A minibinder against a transglycosylase SLT domain protein

A surface built largely from loops poses a mixed chemical problem: backbone groups, charges and nonpolar side chains lie close together, and a partner must repay the cost of stripping water from whichever polar groups it covers. The site considered here belongs to a transglycosylase SLT domain-containing protein from Aspergillus, and its partner is a 68-residue helical minibinder. All structures and binding outcomes described are computed, not measured.

Target sequence: MKPVFFANTLYLLLPVLASAVPVPITGRDVHSEGTNITAQQIIAIAPSSAQSCTNRADKNAPTECADAEQVATNIAKSFDKYQVTSPAEQAAVISLMALESVEFLYNRNKSPGVPGQGTRNMQSPAFNSKYAESLNVAVSSDVAQTLDKLVDNPEWDFGSGAWFLTTQCTADVRSALHAGSDAGWERYITECVQTQVTDKRKEYWQKAVKALGVQSS

Starting binder sequence: MSLKDIIRDPDRGFSDLPERVQAVLREAVEKGMENWVEISRFVDDKLGGDEEADAAFSEFMRANPMFA

Folding the sequences together gives this model.
């Protein structure tokens, strides 16, 4: 099969499939600033990410730290990849990752640890096996090895939050979340992420709502 | 589940942990820690190199997931 079989046919598809342009456009909210995630927005949500990883990184986890520039770049790519265009959904995903990763300091739960729990939303080893399958990444029976592959690629490291939202949350929960309300966000936390709404989680959510300019409808 | 709820639930095995692990987890609750990654780094800071504590705490976390 042609490796980029339609990267090389980008020239061949353009005239015939001009109609495909509307699908990518309709997959993005052209009125939303949500596809533009800036380091300044990340710092507003996760202030510790302003520090250089040279100074901030845990010496026992020297490869796990990401600064606000790396975070913003890779999260924005993940929202394009998984078509997360709603500012409210973006705020929910970023705020969850900020809390779970300790403001992007870590991407593994390691020592004493839960082997295979990781990437920036700290999803379970079972979800990371499903995520790896969706990426055509070989799944190992040793769940820590599967995670090793996922964290080694920045696109995969930062993609798990958007992947989880778009593949594991119901359409009803996503619709409620899209409205931009605290109640919709609470449903995302309790019905999809399946954890408790806490003051600290709400604090990160409120920072993300403010930073991304989320409007409640 | 919050850590606070997990340690208060008699069916989740908190009382079976070594006392030194129980003490550190109570401190983590007082500090408002709400995810296993932050909590596990805190436990390692206090009890790192303690193989019995490490094994018991790892088992406790695996038995009590905080989903994300």
């Amino acid at each position: 099969m042609k490796p980029v079989f339609f990267a090389n046919t980008l020239y061949l598809l353009l005239p015939v499939l001009a109609s495909a342009v509307p699908v990518p456009i309709t997959g993005r909210d052209v009125h939303s600033e949500g596809t533009n995630i800036t380091a300044q927005q990340i710092i507003a949500i996760a202030p510790s990410s302003a520090q250089s990883c040279t100074n901030r990184a845990d010496k026992n986890a020297p490869t796990e730290c990401a600064d606000a520039e790396q975070v913003a770049t890779n999260i924005a790519k993940s929202f394009d990849k998984y078509q997360v265009t709603s500012p409210a959904e973006q705020a929910a995903v970023i705020s969850l990752m900020a809390l779970e990763s300790v403001e992007f300091l870590y991407n593994r739960n390691k020592s004493p640890g839960v082997p295979g729990q990781g990437t920036r939303n700290m999803q379970s080893p079972a979800f990371n096996s499903k995520y790896a399958e969706s990426l055509n990444v070989a799944v190992s029976s040793d769940v820590a090895q599967t995670l090793d592959k996922l964290v080694d690629n920045p696109e995969w490291d930062f993609g798990s939050g958007a992947w989880f939202l778009t593949t594991q949350c119901t359409a009803d929960v996503r619709s409620a979340l899209h409205a931009g309300s605290d109640a919709g966000w609470e449903r995302y936390i309790t019905e999809c992420v399946q954890t408790q709404v806490t003051d600290k989680r709400k604090e990160y959510w409120q920072k993300a709502v403010k930073a991304l300019g989320v409007q409640s409808s | 589940m919050s850590l606070k709820d997990i340690i208060r639930d008699p069916d989740r095995g908190f009382s079976d942990l070594p006392e030194r692990v129980q003490a550190v987890l109570r401190e983590a609750v007082e500090k408002g820690m709400e995810n296993w990654v932050e909590i596990s780094r805190f436990v390692d800071d206090k009890l790192g190199g303690d193989e019995e504590a490490d094994a018991a705490f790892s088992e406790f976390m695996r038995a009590n997931p905080m989903f994300a």

Each candidate makes one or more replacements in the incumbent, the best binder so far, and is ranked against it.

1. With Glu34→Gln, Arg41→Phe and Ala68→Leu, the binder is predicted to bind far less readily. In the starting design, Glu34 hydrogen-bonds to target Thr198, Arg41 forms salt bridges with target Asp58 and Glu64, and Ala68 only grazes the surface. The candidate cannot be placed reliably on the target. Lost charge pairing is a plausible cause, but the replacements cannot be judged separately, and none is kept.

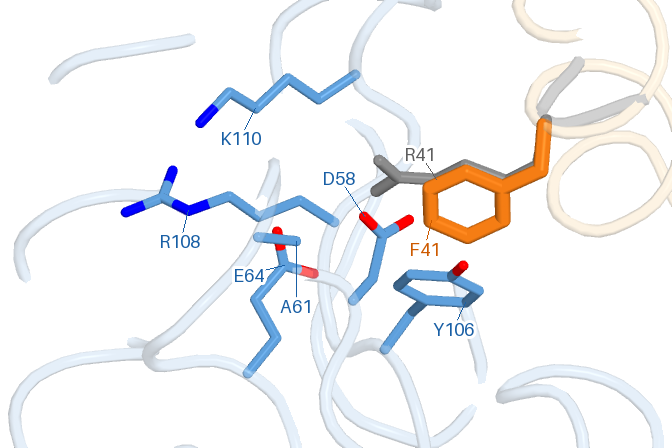
Arg41→Phe, overlaid on the earlier pose near target Asp58, Glu64 and Tyr106, with the old side chain gray, the new one orange and target residues blue. Throughout, dashed lines are the polar contacts of just the one model drawn; the text counts only contacts that most of the models share.

2. The modelled interaction between the target and the Asn35→Ser variant benefits greatly. In a binder loop, Asn35 hydrogen-bonds to the backbone of target Leu99 and rests against Leu99 and Glu100. Serine keeps only the Glu100 contact, while binder Glu38 gains contact with target Val102, and binder Phe67 with target Met122. The smaller side chain may let the surrounding surfaces settle closer, outweighing the lost hydrogen bond. This candidate becomes the incumbent.

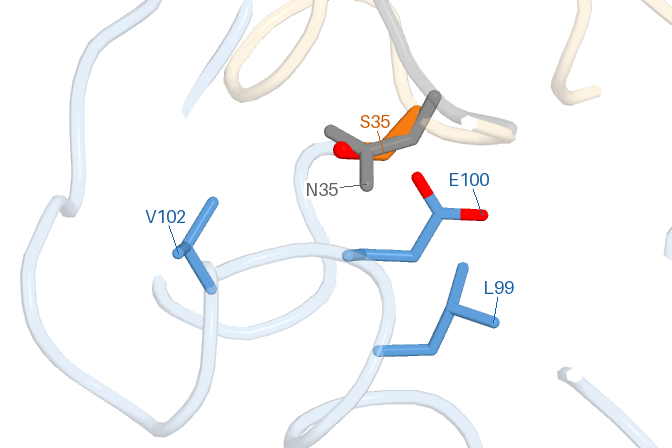
Asn35→Ser beside target Leu99, Glu100 and Val102.

3. The thing to know about Asp5→Ser with Glu34→Gln is that the pair sharply weakens the predicted interaction. Asp5, in the binder's first helix, hydrogen-bonds to target Gln196, and Glu34 lies against target Thr198 and Lys200. Without these carboxylates no dependable binding mode emerges. Either loss could be responsible, and the incumbent stays.

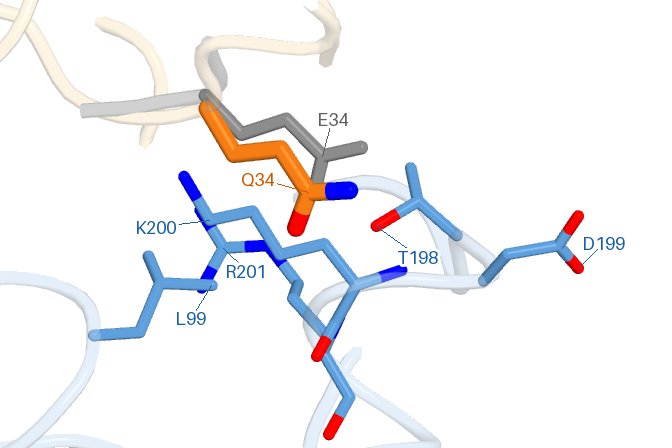
Glu34→Gln, overlaid on the earlier pose near target Thr198, Lys200 and Arg201.

4. Computed affinity after Ser58→Pro stands below that of the incumbent. Ser58, in the fourth helix, hydrogen-bonds to the backbone of target Gly113. Proline instead touches target Pro112, which binder Asp54 ceases to contact. Proline has no hydroxyl and tends to distort helices, and either property could account for the decline. Serine is retained.

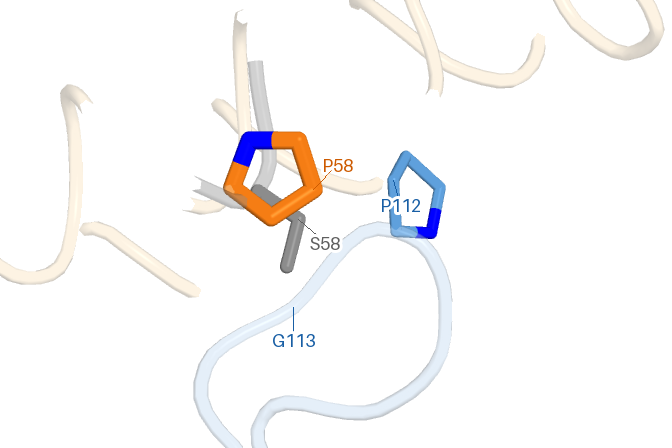
Ser58→Pro beside target Pro112 and Gly113.

5. Carrying Phe67→Ile, the binder is expected to bind much less readily. Near the binder's C-terminus, the phenyl ring nestles among target Leu96, Asn121, Met122, Gln123, Phe164 and Val193. Isoleucine finds no lasting contact here, and the binder shifts, losing its hydrogen bonds to target Thr198 and Gly113. In this incumbent the ring appears to hold the wider interface in position, and it stays.

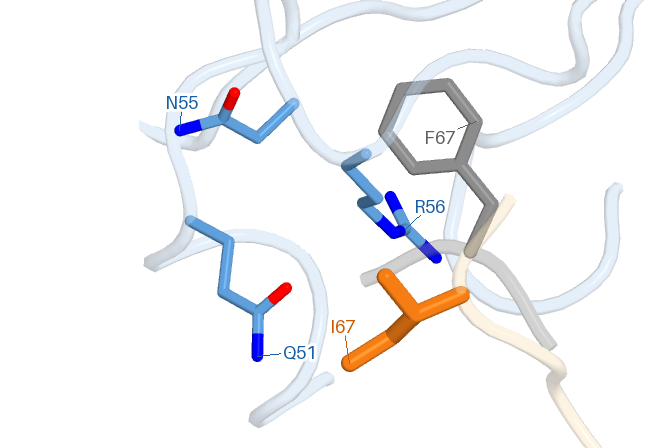
Phe67→Ile, with the old binder overlaid on the new pose, near target Gln51, Asn55 and Arg56.

6. The predicted interaction between the target and the Ser35→Glu variant suffers severely. Serine sits against target Glu100, whereas the variant has no convincing placement. Glutamate would bring both bulk and like charge to that spot. Since serine also outranks neutral asparagine, limited room is a reasonable inference, and Ser35 remains.

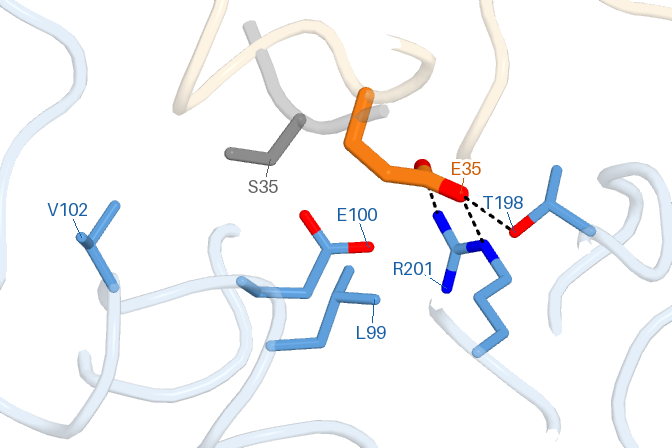
Ser35→Glu near target Leu99, Glu100 and Arg201.

7. The main point about Glu34→Tyr with Glu38→Asp is that they greatly weaken the computed interaction. Glu38, in the third helix, forms a salt bridge with target Lys200, which binder Glu34 also touches. Tyrosine removes one charge and aspartate shortens the reach of the other, which may leave the lysine poorly matched. No trustworthy complex is available to show this, and both glutamates stay.

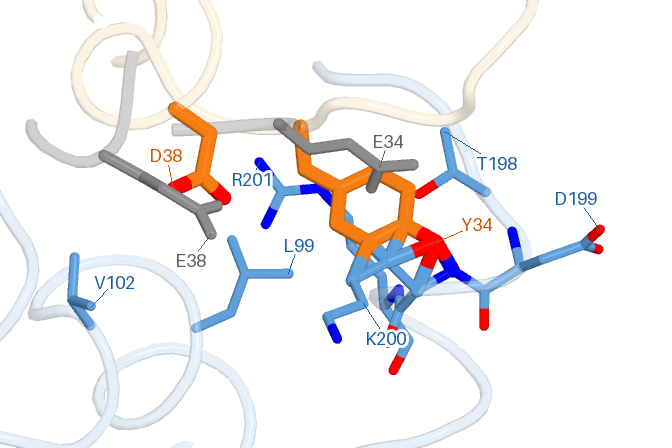
Glu34→Tyr and Glu38→Asp near target Val102, Thr198 and Lys200.

8. Predicted affinity after Asp44→Gln, Phe57→Ser and Phe67→Lys stands far below that of the incumbent. Beforehand, Asp44 scarcely reaches the target, Phe57 lies on target Pro112, and Phe67 occupies its largely nonpolar pocket. The candidate's position is unresolved. Burying lysine in that pocket would probably be costly, although its effect is not isolated. All are set aside.

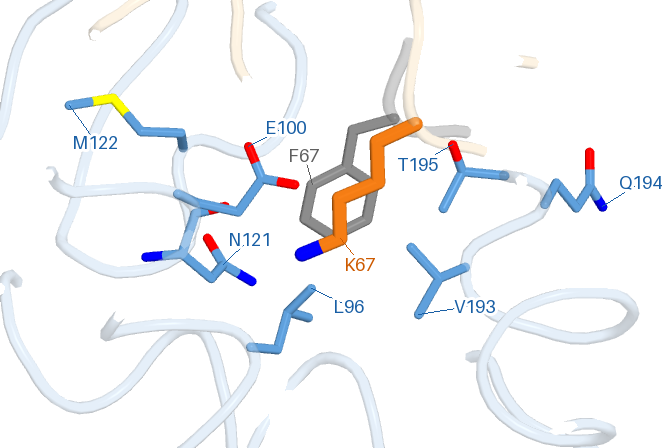
Phe67→Lys, overlaid on the earlier pose among target Leu96, Met122 and Val193.

9. With Val37→Thr, the binder is predicted to bind less readily. Val37, in the third helix, fits against target Tyr106, Asn109 and Met122. Threonine exchanges the Asn109 contact for Val102 and hydrogen-bonds to the backbone of target Glu100, while binder Phe57 leaves target Pro112. The new bond may not repay the cost of burying a hydroxyl. Valine is kept.

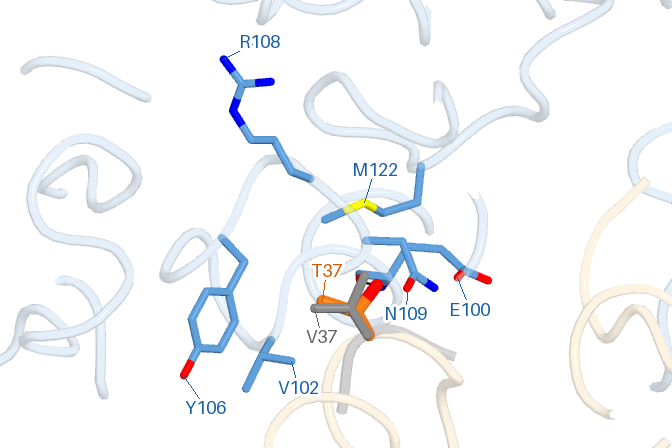
Val37→Thr among target Glu100, Val102, Tyr106 and Met122.

10. The modelled interaction between the target and the Asp5→Tyr, Glu34→His and Ser40→His variant suffers heavily. The original side chains hydrogen-bond to target Gln196, Thr198 and Asn109, respectively. Bulky rings may be unable to reproduce that geometry, but the candidate yields no reliable arrangement in which to check. The incumbent is unchanged.

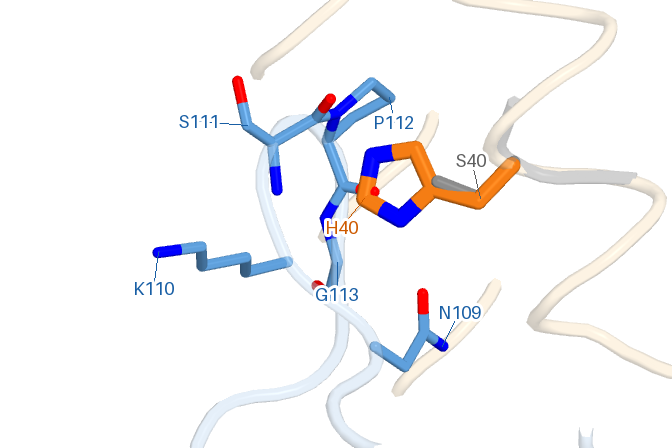
Ser40→His, overlaid on the earlier pose near target Asn109, Ser111 and Pro112.

11. The thing to know about Ser2→Gln with Arg62→Met is that the pair strengthens the predicted interaction. Ser2 hydrogen-bonds to target Gln196; glutamine does so through its backbone and also reaches target Thr198. In the fourth helix, methionine lies against target Val114 just as arginine does. Longer reach at the N-terminus or an uncharged neighbor for the valine could explain the gain. Both are carried forward.

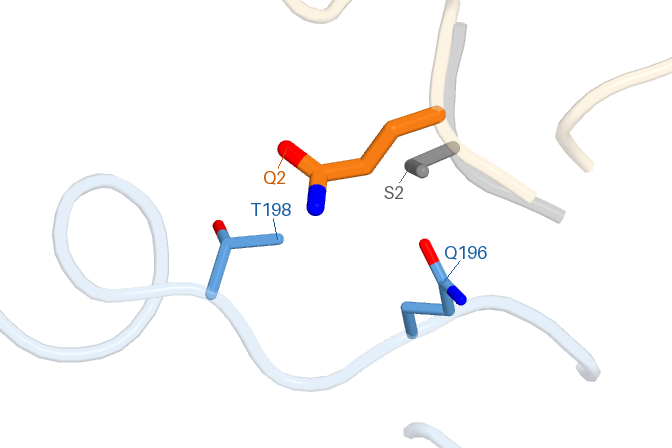
Ser2→Gln beside target Gln196 and Thr198.

12. Expected affinity after Phe57→Val stands above that of the incumbent. In the current complex, Phe57 of the fourth helix has no persistent target contact. Valine meets target Pro112, and binder Asp54 gains a hydrogen bond to target Ser111. A compact nonpolar group seems to fit this target loop better than a ring does. Val57 is adopted.

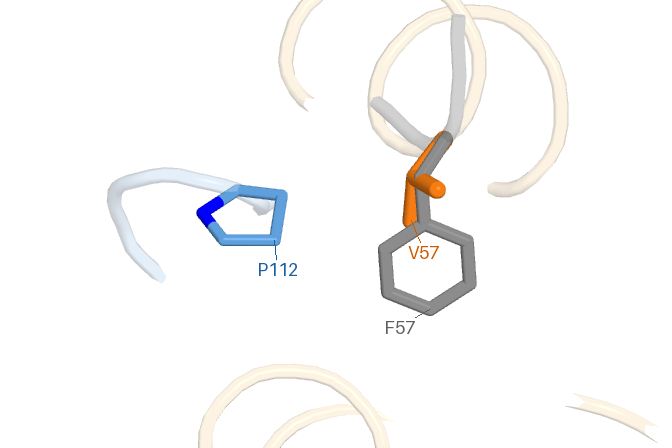
Phe57→Val beside target Pro112.

13. Given Phe67→Ile in this newer background, the binder is predicted to bind about as before. Isoleucine keeps the ring's contacts with target Met122 and Val193, gives up the others, and adds Glu100 and Thr195. Binder Ala68 now touches target Phe164 and forms a backbone-to-backbone hydrogen bond with target Ser124, although binder Asp54 loses its bond to target Ser111. The tail apparently compensates for the missing ring; the contacts do not explain why it does so here and not in candidate 5. The incumbent stays.

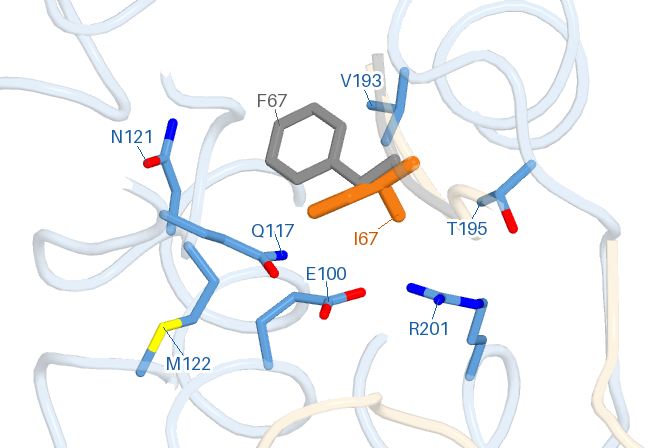
Phe67→Ile among target Glu100, Met122, Val193 and Thr195.

14. The computed interaction between the target and the Asp44→Leu, Met66→Leu and Phe67→Ile variant benefits. In the third helix, Leu44 lies against target Asn60 and Pro112, which aspartate only brushes. Leu66 preserves a backbone hydrogen bond to target Thr195, and the contact changes of candidate 13 recur. Since Ile67 alone makes little difference, the added nonpolar contact at 44 is a plausible source of the gain, though Leu66 or a joint effect cannot be excluded. All three enter the incumbent.

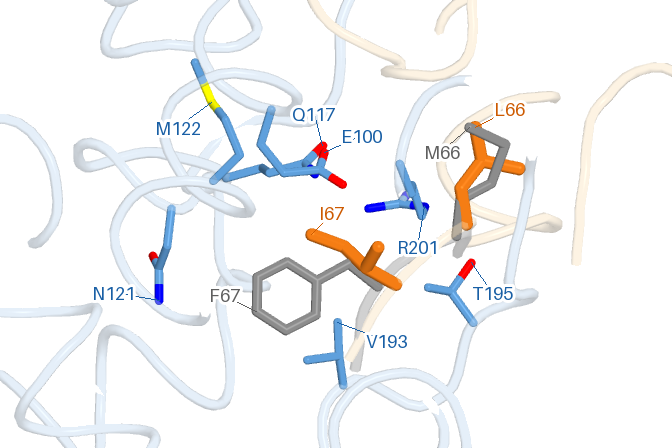
Phe67→Ile and Met66→Leu near target Met122, Val193 and Thr195.

15. The main point about Gln2→Ile is that it leaves the predicted interaction essentially alone. The bond to target Gln196 survives, as it comes from the binder's backbone. Position 2 loses contact with target Thr198, while binder Met1 gains a backbone bond to target Thr195 and binder Met61 meets target Val114. These changes may offset each other, and glutamine stays.

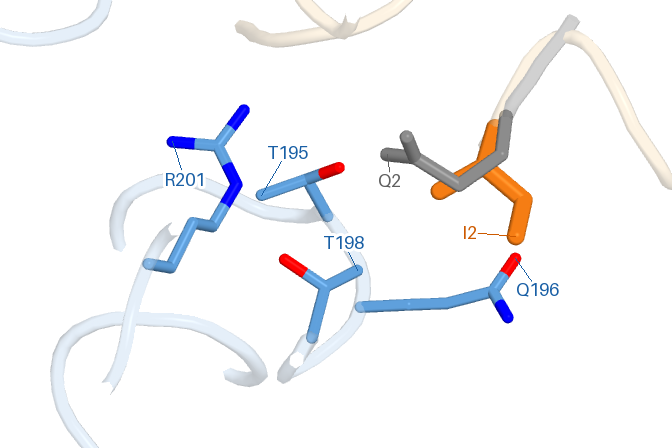
Gln2→Ile near target Thr195, Gln196 and Thr198.

16. Modelled affinity after Ala68→Arg stands roughly level with that of the incumbent. The terminal residue keeps its backbone bonds to target Ser124 and Val193 and its contacts with target Phe127, Phe164 and Gln194. Arginine's additions include a hydrogen bond to the backbone of target Cys192, but immobilizing a long, charged side chain may cancel the benefit. Alanine is retained.

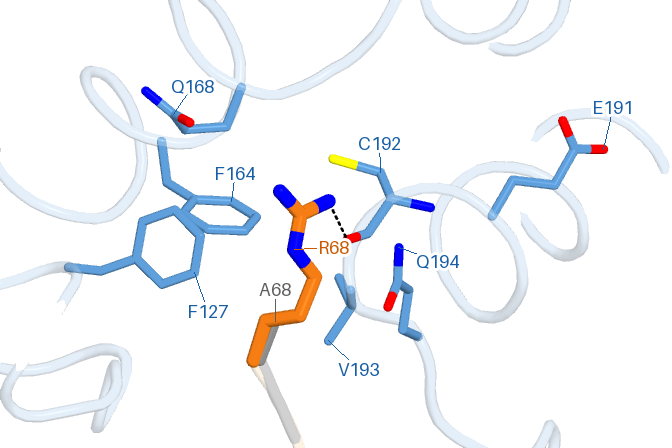
Ala68→Arg among target Phe127, Phe164, Cys192 and Val193.

17. With Val37→Tyr, the binder is expected to bind far less readily. Tyrosine keeps valine's partners and also contacts target Arg108, hydrogen-bonding to its backbone. However, binder Gly32 loses its backbone bond to target Lys200, and binder Ser35 parts from target Glu100. The large ring probably props the neighboring binder loop away from the surface. Valine remains.

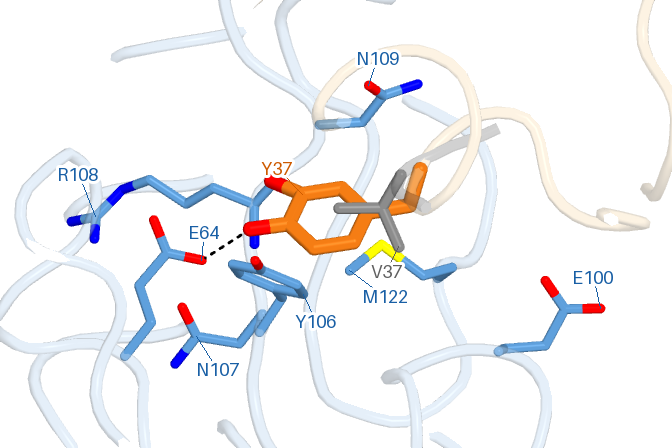
Val37→Tyr among target Tyr106, Arg108, Asn109 and Met122.

18. The predicted interaction between the target and the Gln2→Phe, Ser40→Ala and Arg41→Glu variant suffers greatly. In the incumbent, Gln2 meets target Gln196 and Thr198, Ser40 bonds to target Asn109 and the Pro112 backbone, and Arg41 lies on target Tyr106 while bonding to the Lys110 backbone. The candidate has no credible docking position. Removing the third helix's hydrogen-bond donors may be the cause, but no replacement is tested alone, and none is kept.

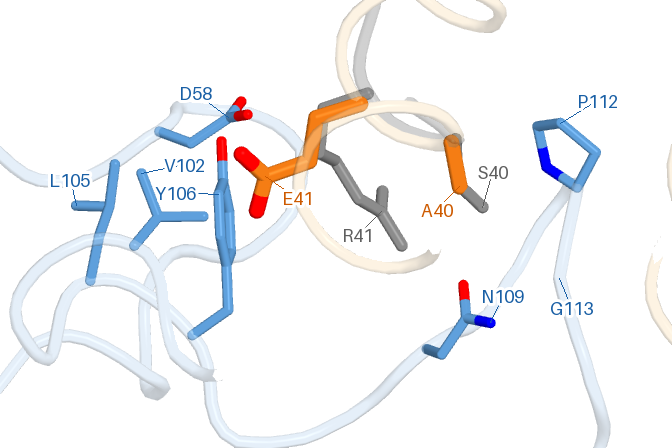
Arg41→Glu and Ser40→Ala, overlaid on the earlier pose near target Asp58, Tyr106, Asn109 and Pro112.

The best of the series is candidate 14, which has a confidently modelled interface and ranks far above the start in predicted binding. It carries Ser2→Gln, Asn35→Ser, Asp44→Leu, Phe57→Val, Arg62→Met, Met66→Leu and Phe67→Ile.

Final binder sequence: MQLKDIIRDPDRGFSDLPERVQAVLREAVEKGMESWVEISRFVLDKLGGDEEADAAVSEFMMANPLIA

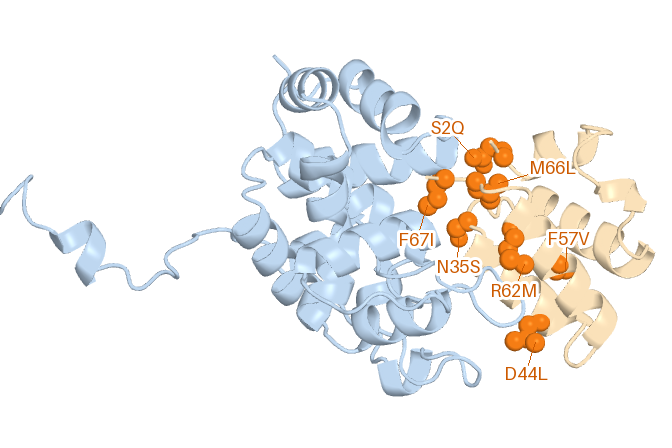
The final complex, with the target pale blue, the binder pale orange and side chains that differ from the start shown as orange spheres.

For this target, the predictions favor a small residue at binder position 35, beside target Glu100, and compact nonpolar valines at 37, against target Tyr106 and Met122, and at 57, against target Pro112. Nonpolar side chains at 44 and 62 also appear suitable, though each is supported only in combination. The binder's tail pairs its backbone with target Ser124, Val193 and Thr195 and is best served by a hydrophobic residue at 67, where isoleucine matches phenylalanine only in the later background. Positions 2 and 68, which hydrogen-bond through their backbones, tolerate some variation.

The predictions also favor keeping the binder's polar set of Asp5, Glu34, Glu38, Ser40 and Arg41, although that evidence comes entirely from grouped replacements. They disfavor a larger or acidic residue at 35, a hydroxyl or bulky ring at 37, and proline at 58. Across this site, a side chain that lets its neighbors stay seated tends to fare better than one that adds a hydrogen bond at their expense.